The target is a peptidyl-prolyl cis-trans isomerase from a Deltaproteobacteria bacterium.

Target sequence: MLLSLLLVALFACSPQTVREPGPVERNLAEKYPWPMPTDGIPPLEGPQEELRQGLKKIVQTPGTGKVPQVGSMVALHFNVYLATDGKMVDSTALAGRPVQMSVGHGKLVKALEIGLLTMKEGERARLLVPSDLGYKKYGSYEGKIPPHADLVYDVWLISTSE

Starting nanobody, numbered sequentially along the chain: QVQLQESGGGLVQAGGSLRLSCAASGNILSINPNGWYRQAPGKEREFVASITGRGSTNYADSVKGRFTISRDNAKNTVYLQMNSLKPEDTAVYYCAVPGILLNSPNPDLGYWGQGTQVTVSS

The predicted pose of the binder on its target:
């Protein structure tokens, strides 16, 4: 009991705002673990590759599988940071499993529309995202991403299906 | 393809209640916030409420304590229970499935419902 109070004090991270994951979510989280760094943007060295419209990419881990095409269903993990101060503003780890989405319909953040079409299945890459390819002048609701914010995405393309 | 079908709007007297529903079908992202937004005449669209895939909820200050967002995973449906309605709640209410990330006022991002009119008479 006395050490429990000290553990509660050391448990001073953000208030619990999500429910516990279900059994399916726990199984996928264990199969595709995705860290949430707490000390800003993790270091990554490597050449910056210029992509379309000013998007830049640094490959962390090369992939070996297919590259998604427009209309492909992908599964991925990502972390999103503000470029200005390295604050994490979003993460798929909070979902307890990889996210699935269809690429190339213009409904995703533009940087992901461009970047995912250059990645091989299994690839992990950093995207350096100018605000015009992110949330533009709008930002996000609730203010987590302000207007005109440049972003950094760390992305893991887990699978691509036809 | 994501398809959104809204229901539950209408005319109600001040102090009354309405329950909005948004049924989603197609390729729905399990972790993207599902949310409600509204646009009153002459105003910009504003956030009302969101619920994450894990069930975490957020509310605009103007609706806290009066509105409750909930989700039925079996029906792939999100609800907005609106109690103690005021004339200032009069607006078109939209549900949304953000494409991948935090939702945005940018109308081109994510998937949006058609909107349903809520009118609160004094």
């Amino acid at each position: 009991m006395l050490l429990s109070l000290l553990l509660v004090a050391l448990f001073a991270c953000s208030p619990q705002t999500v429910r516990e994951p279900g059994p399916v979510e726990r199984n996928l989280a264990e199969k595709y673990p995705w860290p949430m760094p707490t000390d800003g943007i993790p270091p990554l060295e490597g050449p910056q590759e210029e992509l379309r419209q000013g998007l830049k990419k640094i490959v962390q881990t090369p992939g070996t599988g297919k590259v998604p095409q427009v209309g492909s269903m992908v599964a991925l993990h990502f972390n999103v940071y503000l470029a200005t101060d390295g604050k994490m503003v979003d993460s798929t780890a909070l979902a307890g499993r990889p996210v699935q989405m269809s690429v190339g319909h213009g409904k995703l953040v533009k940087a992901l529309e461009i970047g995912l079409l250059t990645m091989k299945e299994g690839e992990r890459a950093r995207l350096l995202v100018p605000s015009d390819l992110g949330y533009k002048k709008y930002g996000s609701y609730e203010g987590k991403i302000p207007p005109h914010a440049d972003l950094v995405y760390d992305v893991w393309l887990i699978s691509t299906s036809e | 393809q994501v398809q959104l079908q809204e229901s539950g709007g209408g005319l109600v007297q001040a102090g009354g209640s309405l329950r909005l529903s948004c049924a989603a079908s197609g390729n729905i992202l399990s972790i993207n916030p599902n949310g409600w937004y509204r646009q009153a005449p002459g105003k910009e669209r504003e956030f009302v409420a969101s619920i994450t895939g894990r069930g975490s909820t957020n509310y605009a200050d103007s609706v806290k304590g009066r509105f409750t967002i909930s989700r039925d995973n079996a029906k792939n449906t999100v609800y907005l229970q609106m109690n103690s309605l005021k004339p200032e709640d009069t607006a078109v209410y939209y549900c949304a499935v953000p494409g991948i990330l935090l939702n945005s006022p940018n109308p081109d991002l994510g998937y949006w419902g058609q909107g349903t009119q809520v009118t609160v008479s004094s």

Every structure and binding effect here is a prediction from modelled interfaces, not a measurement.

## Mutant 1: positions 31 and 54

I31T+R54L scores above the starting sequence. In CDR1, Ile31 rests on target Val99, whereas the smaller threonine meets Arg97 and Gln100. In CDR2, Arg54 hydrogen-bonds to the backbone of target Ala93, while leucine lies against Gly96 and makes a backbone hydrogen bond with Ala95. The whole binder shifts, so neither substitution can take sole credit. This becomes the parent sequence.

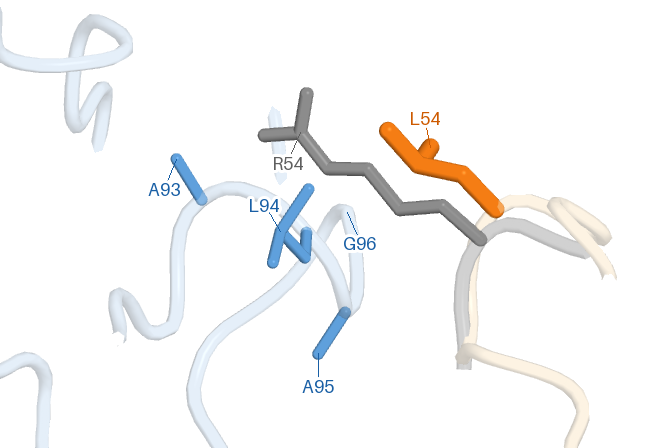
R54L near target Ala93 to Gly96, with the old binder overlaid on the new pose; old side chains are gray, new ones orange and target residues blue. In every panel, a dashed line is a polar contact in that particular model; only those that persist from model to model count as bonds in the text.

## Mutant 2: positions 52 and 106

With T52A+N106S, predicted affinity falls. Position 52 in CDR2 only grazes the target either way. In CDR3, Asn106 leans on target Tyr138, and serine, perhaps too short, makes no lasting contact. The pose also moves, and the binder's framework loses contacts with target Tyr141 and Glu142. We keep the parent sequence.

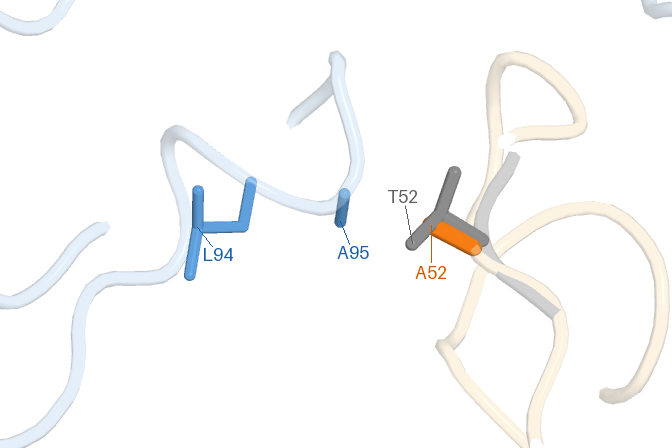
T52A beside target Leu94 and Ala95, with the old binder overlaid on the new pose.

## Mutant 3: positions 53 and 106

G53R+N106T scores far below the parent sequence, and no reliable complex emerges. Binder Gly53 makes a backbone hydrogen bond with target Ala95, an approach that may leave little room for arginine. Replacing Asn106 could also disturb its contact with target Tyr138.

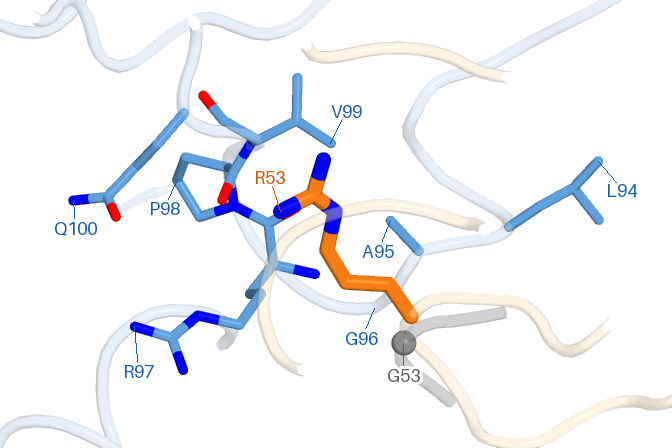
G53R overlaid on the parent pose, near target Leu94 to Gln100.

## Mutant 4: positions 105 and 111

P105I+Y111W underperforms badly in silico. In CDR3, Pro105 touches target Ser140 and Tyr141, but isoleucine keeps only Tyr141. Tryptophan extends Tyr111's contact with target Lys107 to Met101 and Ser102. Meanwhile, binder Ser104 loses its hydrogen bond to target Gly139, so the larger ring's reach may come with costs elsewhere in the loop.

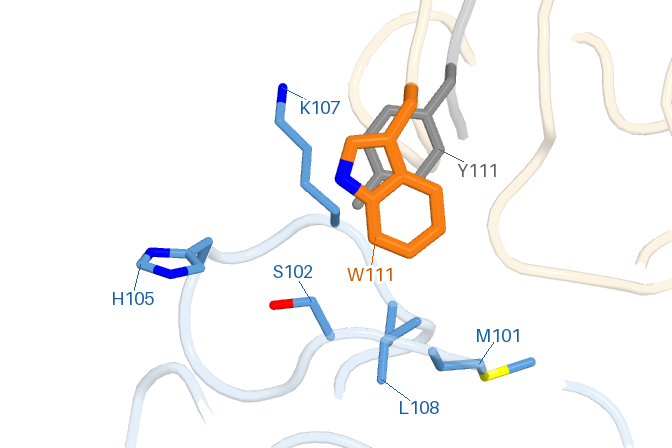
Y111W among target Met101, Ser102, His105, Lys107 and Leu108.

## Mutant 5: positions 54 and 99

L54I+G99V is predicted to bind more weakly. Ile54 preserves the backbone bond to target Ala95 and adds contact with Glu25. Val99 reaches target Leu108, which glycine only brushes. However, binder Ile100 loses target Val109, and binder Leu101 loses Phe78 and Thr92. A branched residue at 99 may rearrange its CDR3 neighbors.

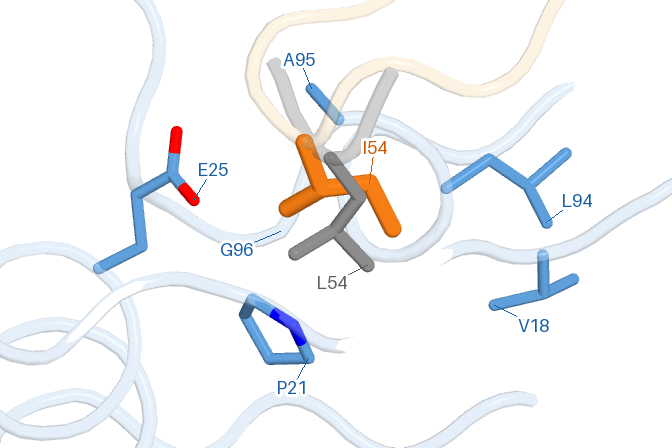
L54I near target Pro21, Glu25, Ala95 and Gly96, with the old binder overlaid on the new pose.

## Mutant 6: positions 100 and 102

For I100M+L102P, the predicted effect is positive. Ile100 contacts target Leu108, Val109 and Tyr135; methionine keeps Val109 and reaches Phe78, Leu112 and Tyr153. Its flexible, nonpolar chain plausibly suits this hydrophobic pocket. Pro102 retains most of leucine's contacts and the backbone bond to target Tyr135, gives up the one to Asp90, and may stiffen CDR3. Both substitutions enter the parent sequence.

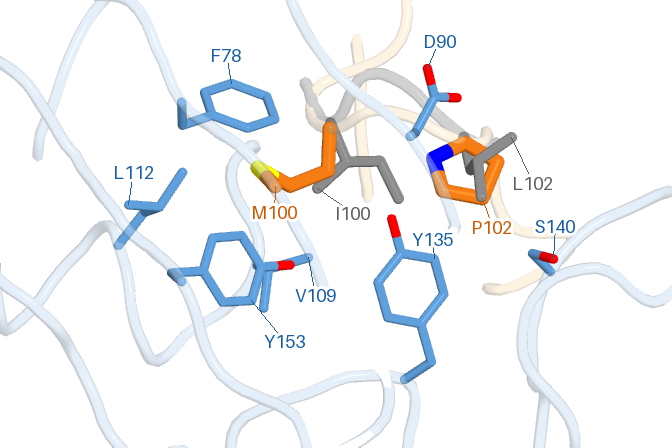
I100M and L102P with target Phe78, Asp90, Val109, Leu112, Tyr135, Ser140 and Tyr153.

## Mutant 7: positions 102 and 104

Predicted affinity falls sharply with P102F+S104A, and the binder finds no convincing placement. Binder Pro102 nestles among target Asp90, Ser140, Lys144 and Ile145, where phenylalanine may be too bulky. Alanine also lacks the hydroxyl with which Ser104 can hydrogen-bond to the backbone of target Gly139.

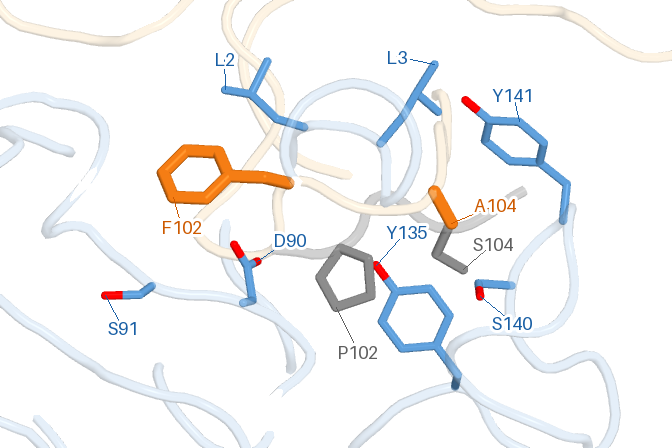
P102F and S104A near target Asp90, Tyr135, Ser140 and Tyr141.

## Mutant 8: positions 54 and 111

L54N+Y111A scores well below the parent sequence, leaving the pose uncertain. Polar asparagine replaces the leucine lying on target Gly96, and alanine removes the ring resting on target Lys107. Either could cost nonpolar packing.

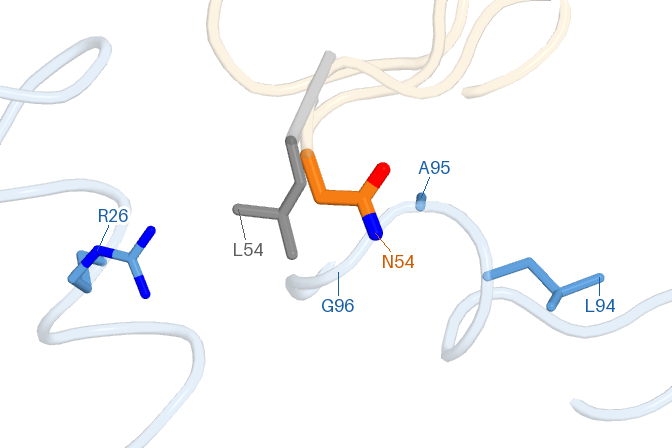
L54N overlaid on the parent pose, near target Arg26, Leu94, Ala95 and Gly96.

## Mutant 9: positions 31 and 102

T31N+P102F is predicted to bind much more weakly. Asn31 touches target Arg97 just as threonine does. Phe102 gains target Glu142 but loses Ser140 and Ile145, the pose shifts, and binder Leu101 loses its backbone bond to target Tyr135. Together with mutant 7, this suggests the site accommodates leucine or proline better than a large ring.

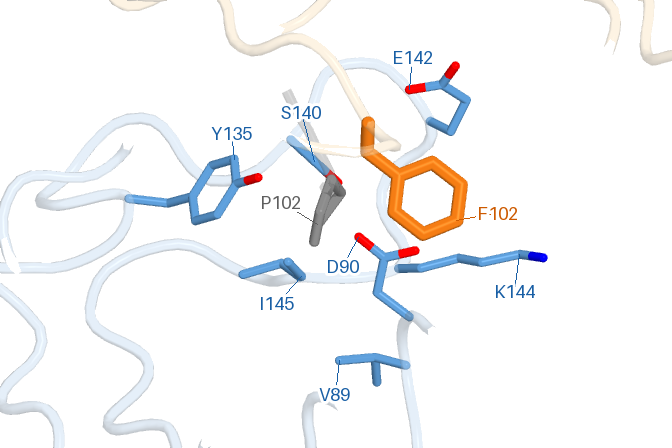
P102F among target Asp90, Tyr135, Ser140, Glu142, Lys144 and Ile145.

## Mutant 10: positions 110 and 111

The predicted effect of G110E+Y111N is strongly negative, with no dependable pose. Both parent residues engage target Lys107, Gly110 through a backbone hydrogen bond and Tyr111 through packing. Glutamate might seem a natural partner for lysine, but this stretch of CDR3 may depend more on backbone fit and ring contact than on charge.

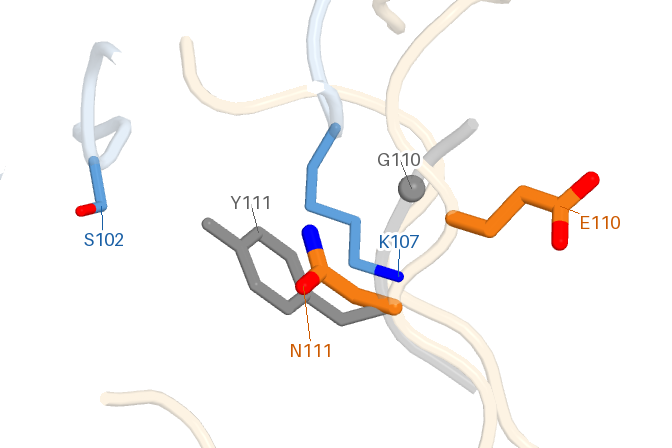
G110E and Y111N overlaid on the parent pose, beside target Ser102 and Lys107.

## Mutant 11: positions 30 and 99

S30T+G99S underperforms by a wide margin in silico and gives no trustworthy complex. Binder Ser30 and Gly99 hardly contact the target, so contacts do not explain this. As in mutant 5, glycine may allow a CDR3 shape that side chains hinder.

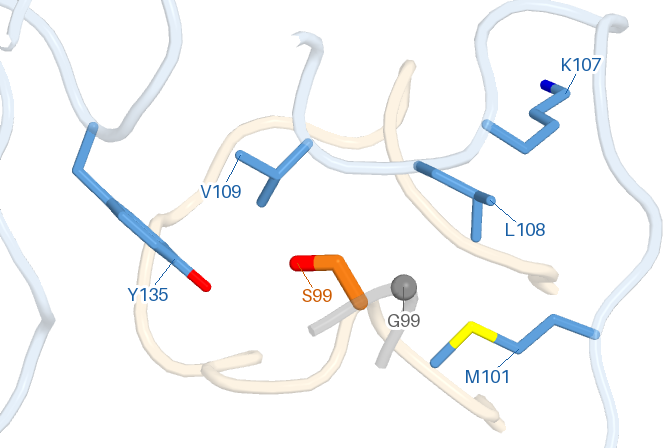
G99S near target Met101, Lys107, Leu108, Val109 and Tyr135.

## Mutant 12: positions 33 and 98

With P33F+P98R, predicted affinity drops steeply and the binding mode is unresolved. Pro33 in CDR1 sits on target Ala95, while Pro98 in CDR3 only skims target Met101. Exchanging both for large side chains could loosen the loops or crowd the interface.

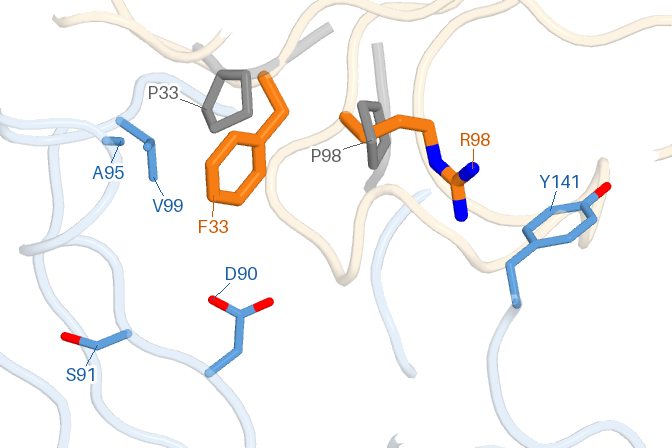
P33F and P98R overlaid on the parent pose, with target Asp90, Ser91, Ala95, Val99 and Tyr141.

## Mutant 13: positions 52 and 107

T52V+P107M scores far below the parent sequence, without a credible pose. Valine resembles Thr52 in size, and that position has little contact with target Leu94 and Ala95. Binder Pro107 lies against target Tyr138, a favorable ring-on-ring pairing that methionine may not reproduce.

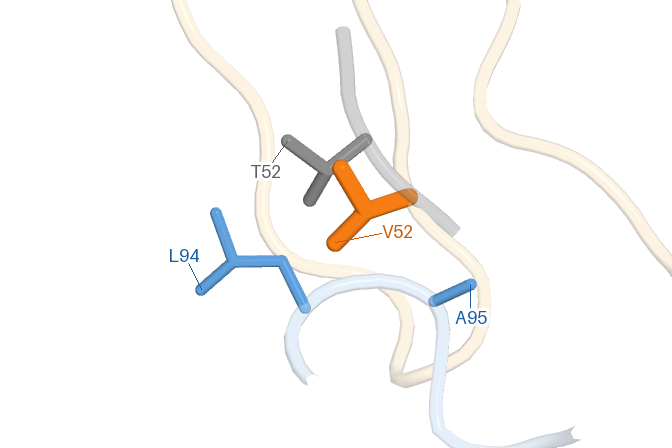
T52V beside target Leu94 and Ala95.

## Mutant 14: positions 31 and 103

T31I+N103R is predicted to bind far more weakly, and its placement is unclear. Position 31, beside target Arg97, simply regains its starting residue. Suspicion therefore leans toward replacing binder Asn103, which both touches target Tyr141 and pairs with its backbone, though this substitution is not tested alone.

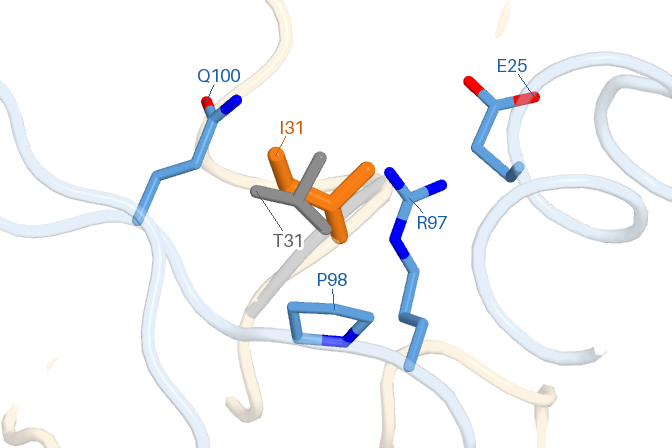
T31I overlaid on the parent pose, near target Glu25, Arg97, Pro98 and Gln100.

## Mutant 15: positions 31 and 105

T31V+P105R outperforms the parent sequence by a wide margin in silico. Val31 keeps threonine's contact with target Arg97 and adds Gln100. Arg105 retains target Tyr138, Ser140 and Tyr141 and gains a backbone hydrogen bond with Gly139, while binder Ser104 loses its bond there.

Unlike proline, arginine has a backbone NH to donate. Isoleucine has one too, yet mutant 4 fares poorly, so arginine's long chain may also matter beside these tyrosines. Both substitutions join the parent sequence, their separate contributions unknown.

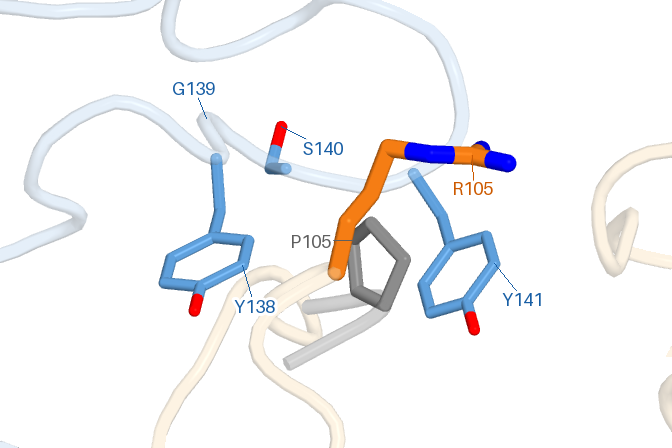
P105R alongside target Tyr138, Gly139, Ser140 and Tyr141.

## Mutant 16: positions 99 and 111

Predicted affinity falls a long way with G99Q+Y111W, and no stable placement is found. Glutamine adds bulk where binder Gly99 skirts target Leu108 and Val109, and tryptophan enlarges the ring on target Lys107. Both changes echo earlier losses at these positions, and either may crowd CDR3.

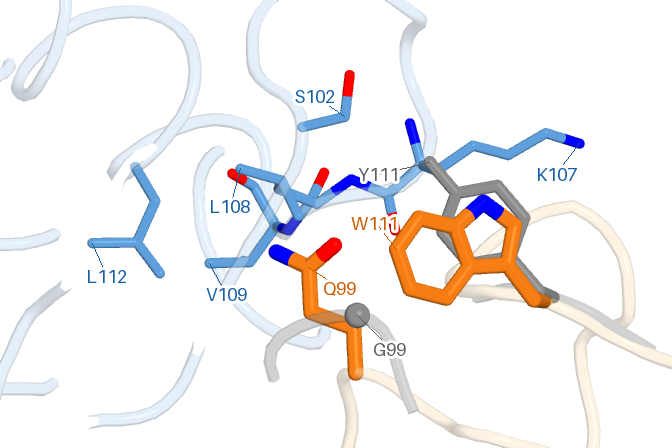
G99Q and Y111W overlaid on the parent pose, near target Ser102, Lys107, Leu108, Val109 and Leu112.

## Mutant 17: positions 55 and 101

G55Q+L101V scores below the parent sequence. Position 55 in CDR2 stays peripheral, near target Arg19. In CDR3, Val101 keeps target Asp90 but loses leucine's contact with Phe78 and its backbone bond to Tyr135. Valine is probably too short to fill this site.

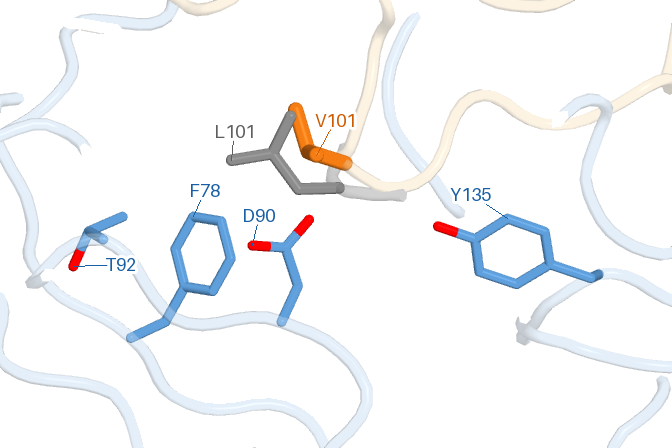
L101V with target Phe78, Asp90, Thr92 and Tyr135.

## Mutant 18: positions 53 and 108

G53R+D108R has a large negative predicted effect and yields no reliable pose. Arginine at 53 may again crowd the approach to target Ala95. Binder Asp108 makes only glancing contact with target Lys107, but reversing its charge could introduce repulsion.

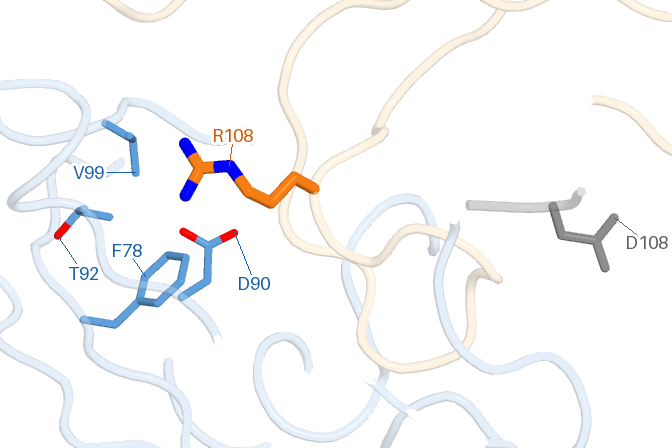
D108R overlaid on the parent pose, with target Phe78, Asp90, Thr92 and Val99.

## What the target wants

The best design is mutant 15, carrying I31V+R54L+I100M+L102P+P105R. It scores far above the starting sequence, with a confidently modelled interface.

Final sequence: QVQLQESGGGLVQAGGSLRLSCAASGNILSVNPNGWYRQAPGKEREFVASITGLGSTNYADSVKGRFTISRDNAKNTVYLQMNSLKPEDTAVYYCAVPGMLPNSRNPDLGYWGQGTQVTVSS

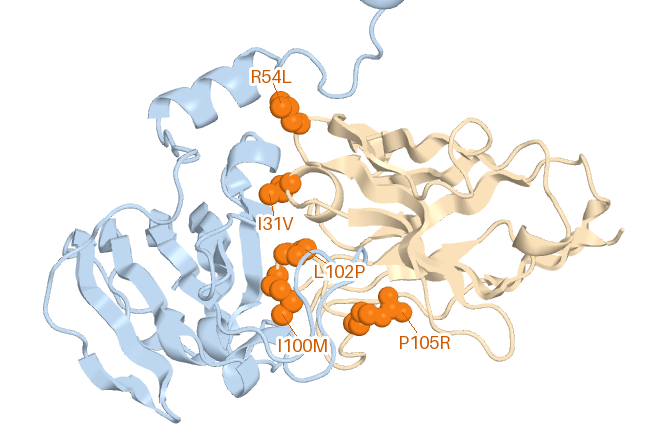
The final complex, with the target pale blue, the binder pale orange and the substituted side chains as orange spheres.

Because substitutions come in pairs, preferences at single positions remain inferences. The predictions favor an interface carried by CDR3, with flexible, nonpolar Met100 against target Val109 and Tyr135, Leu101 reaching Phe78, and compact Pro102 beside Asp90 and Ile145. Binder Asn103, Arg105, Asn106 and Pro107 cover the target's Tyr138 to Tyr141 loop, combining backbone hydrogen bonds with packing on its rings. Binder Gly110 and Tyr111 hold target Lys107.

Around this core, the models prefer small, nonpolar Val31 by target Arg97 and Gln100, and Leu54 by Ala95 and Gly96. Framework residues Tyr37, Arg45 and Trp112 help enclose target Tyr141.

The predictions disfavor phenylalanine at binder position 102, a shorter side chain at 101, arginine at 53, and every tested replacement of Gly99, Asn106 or Tyr111. They also favor keeping the prolines at 33, 98 and 107, which may preserve the loop shapes that fit this target.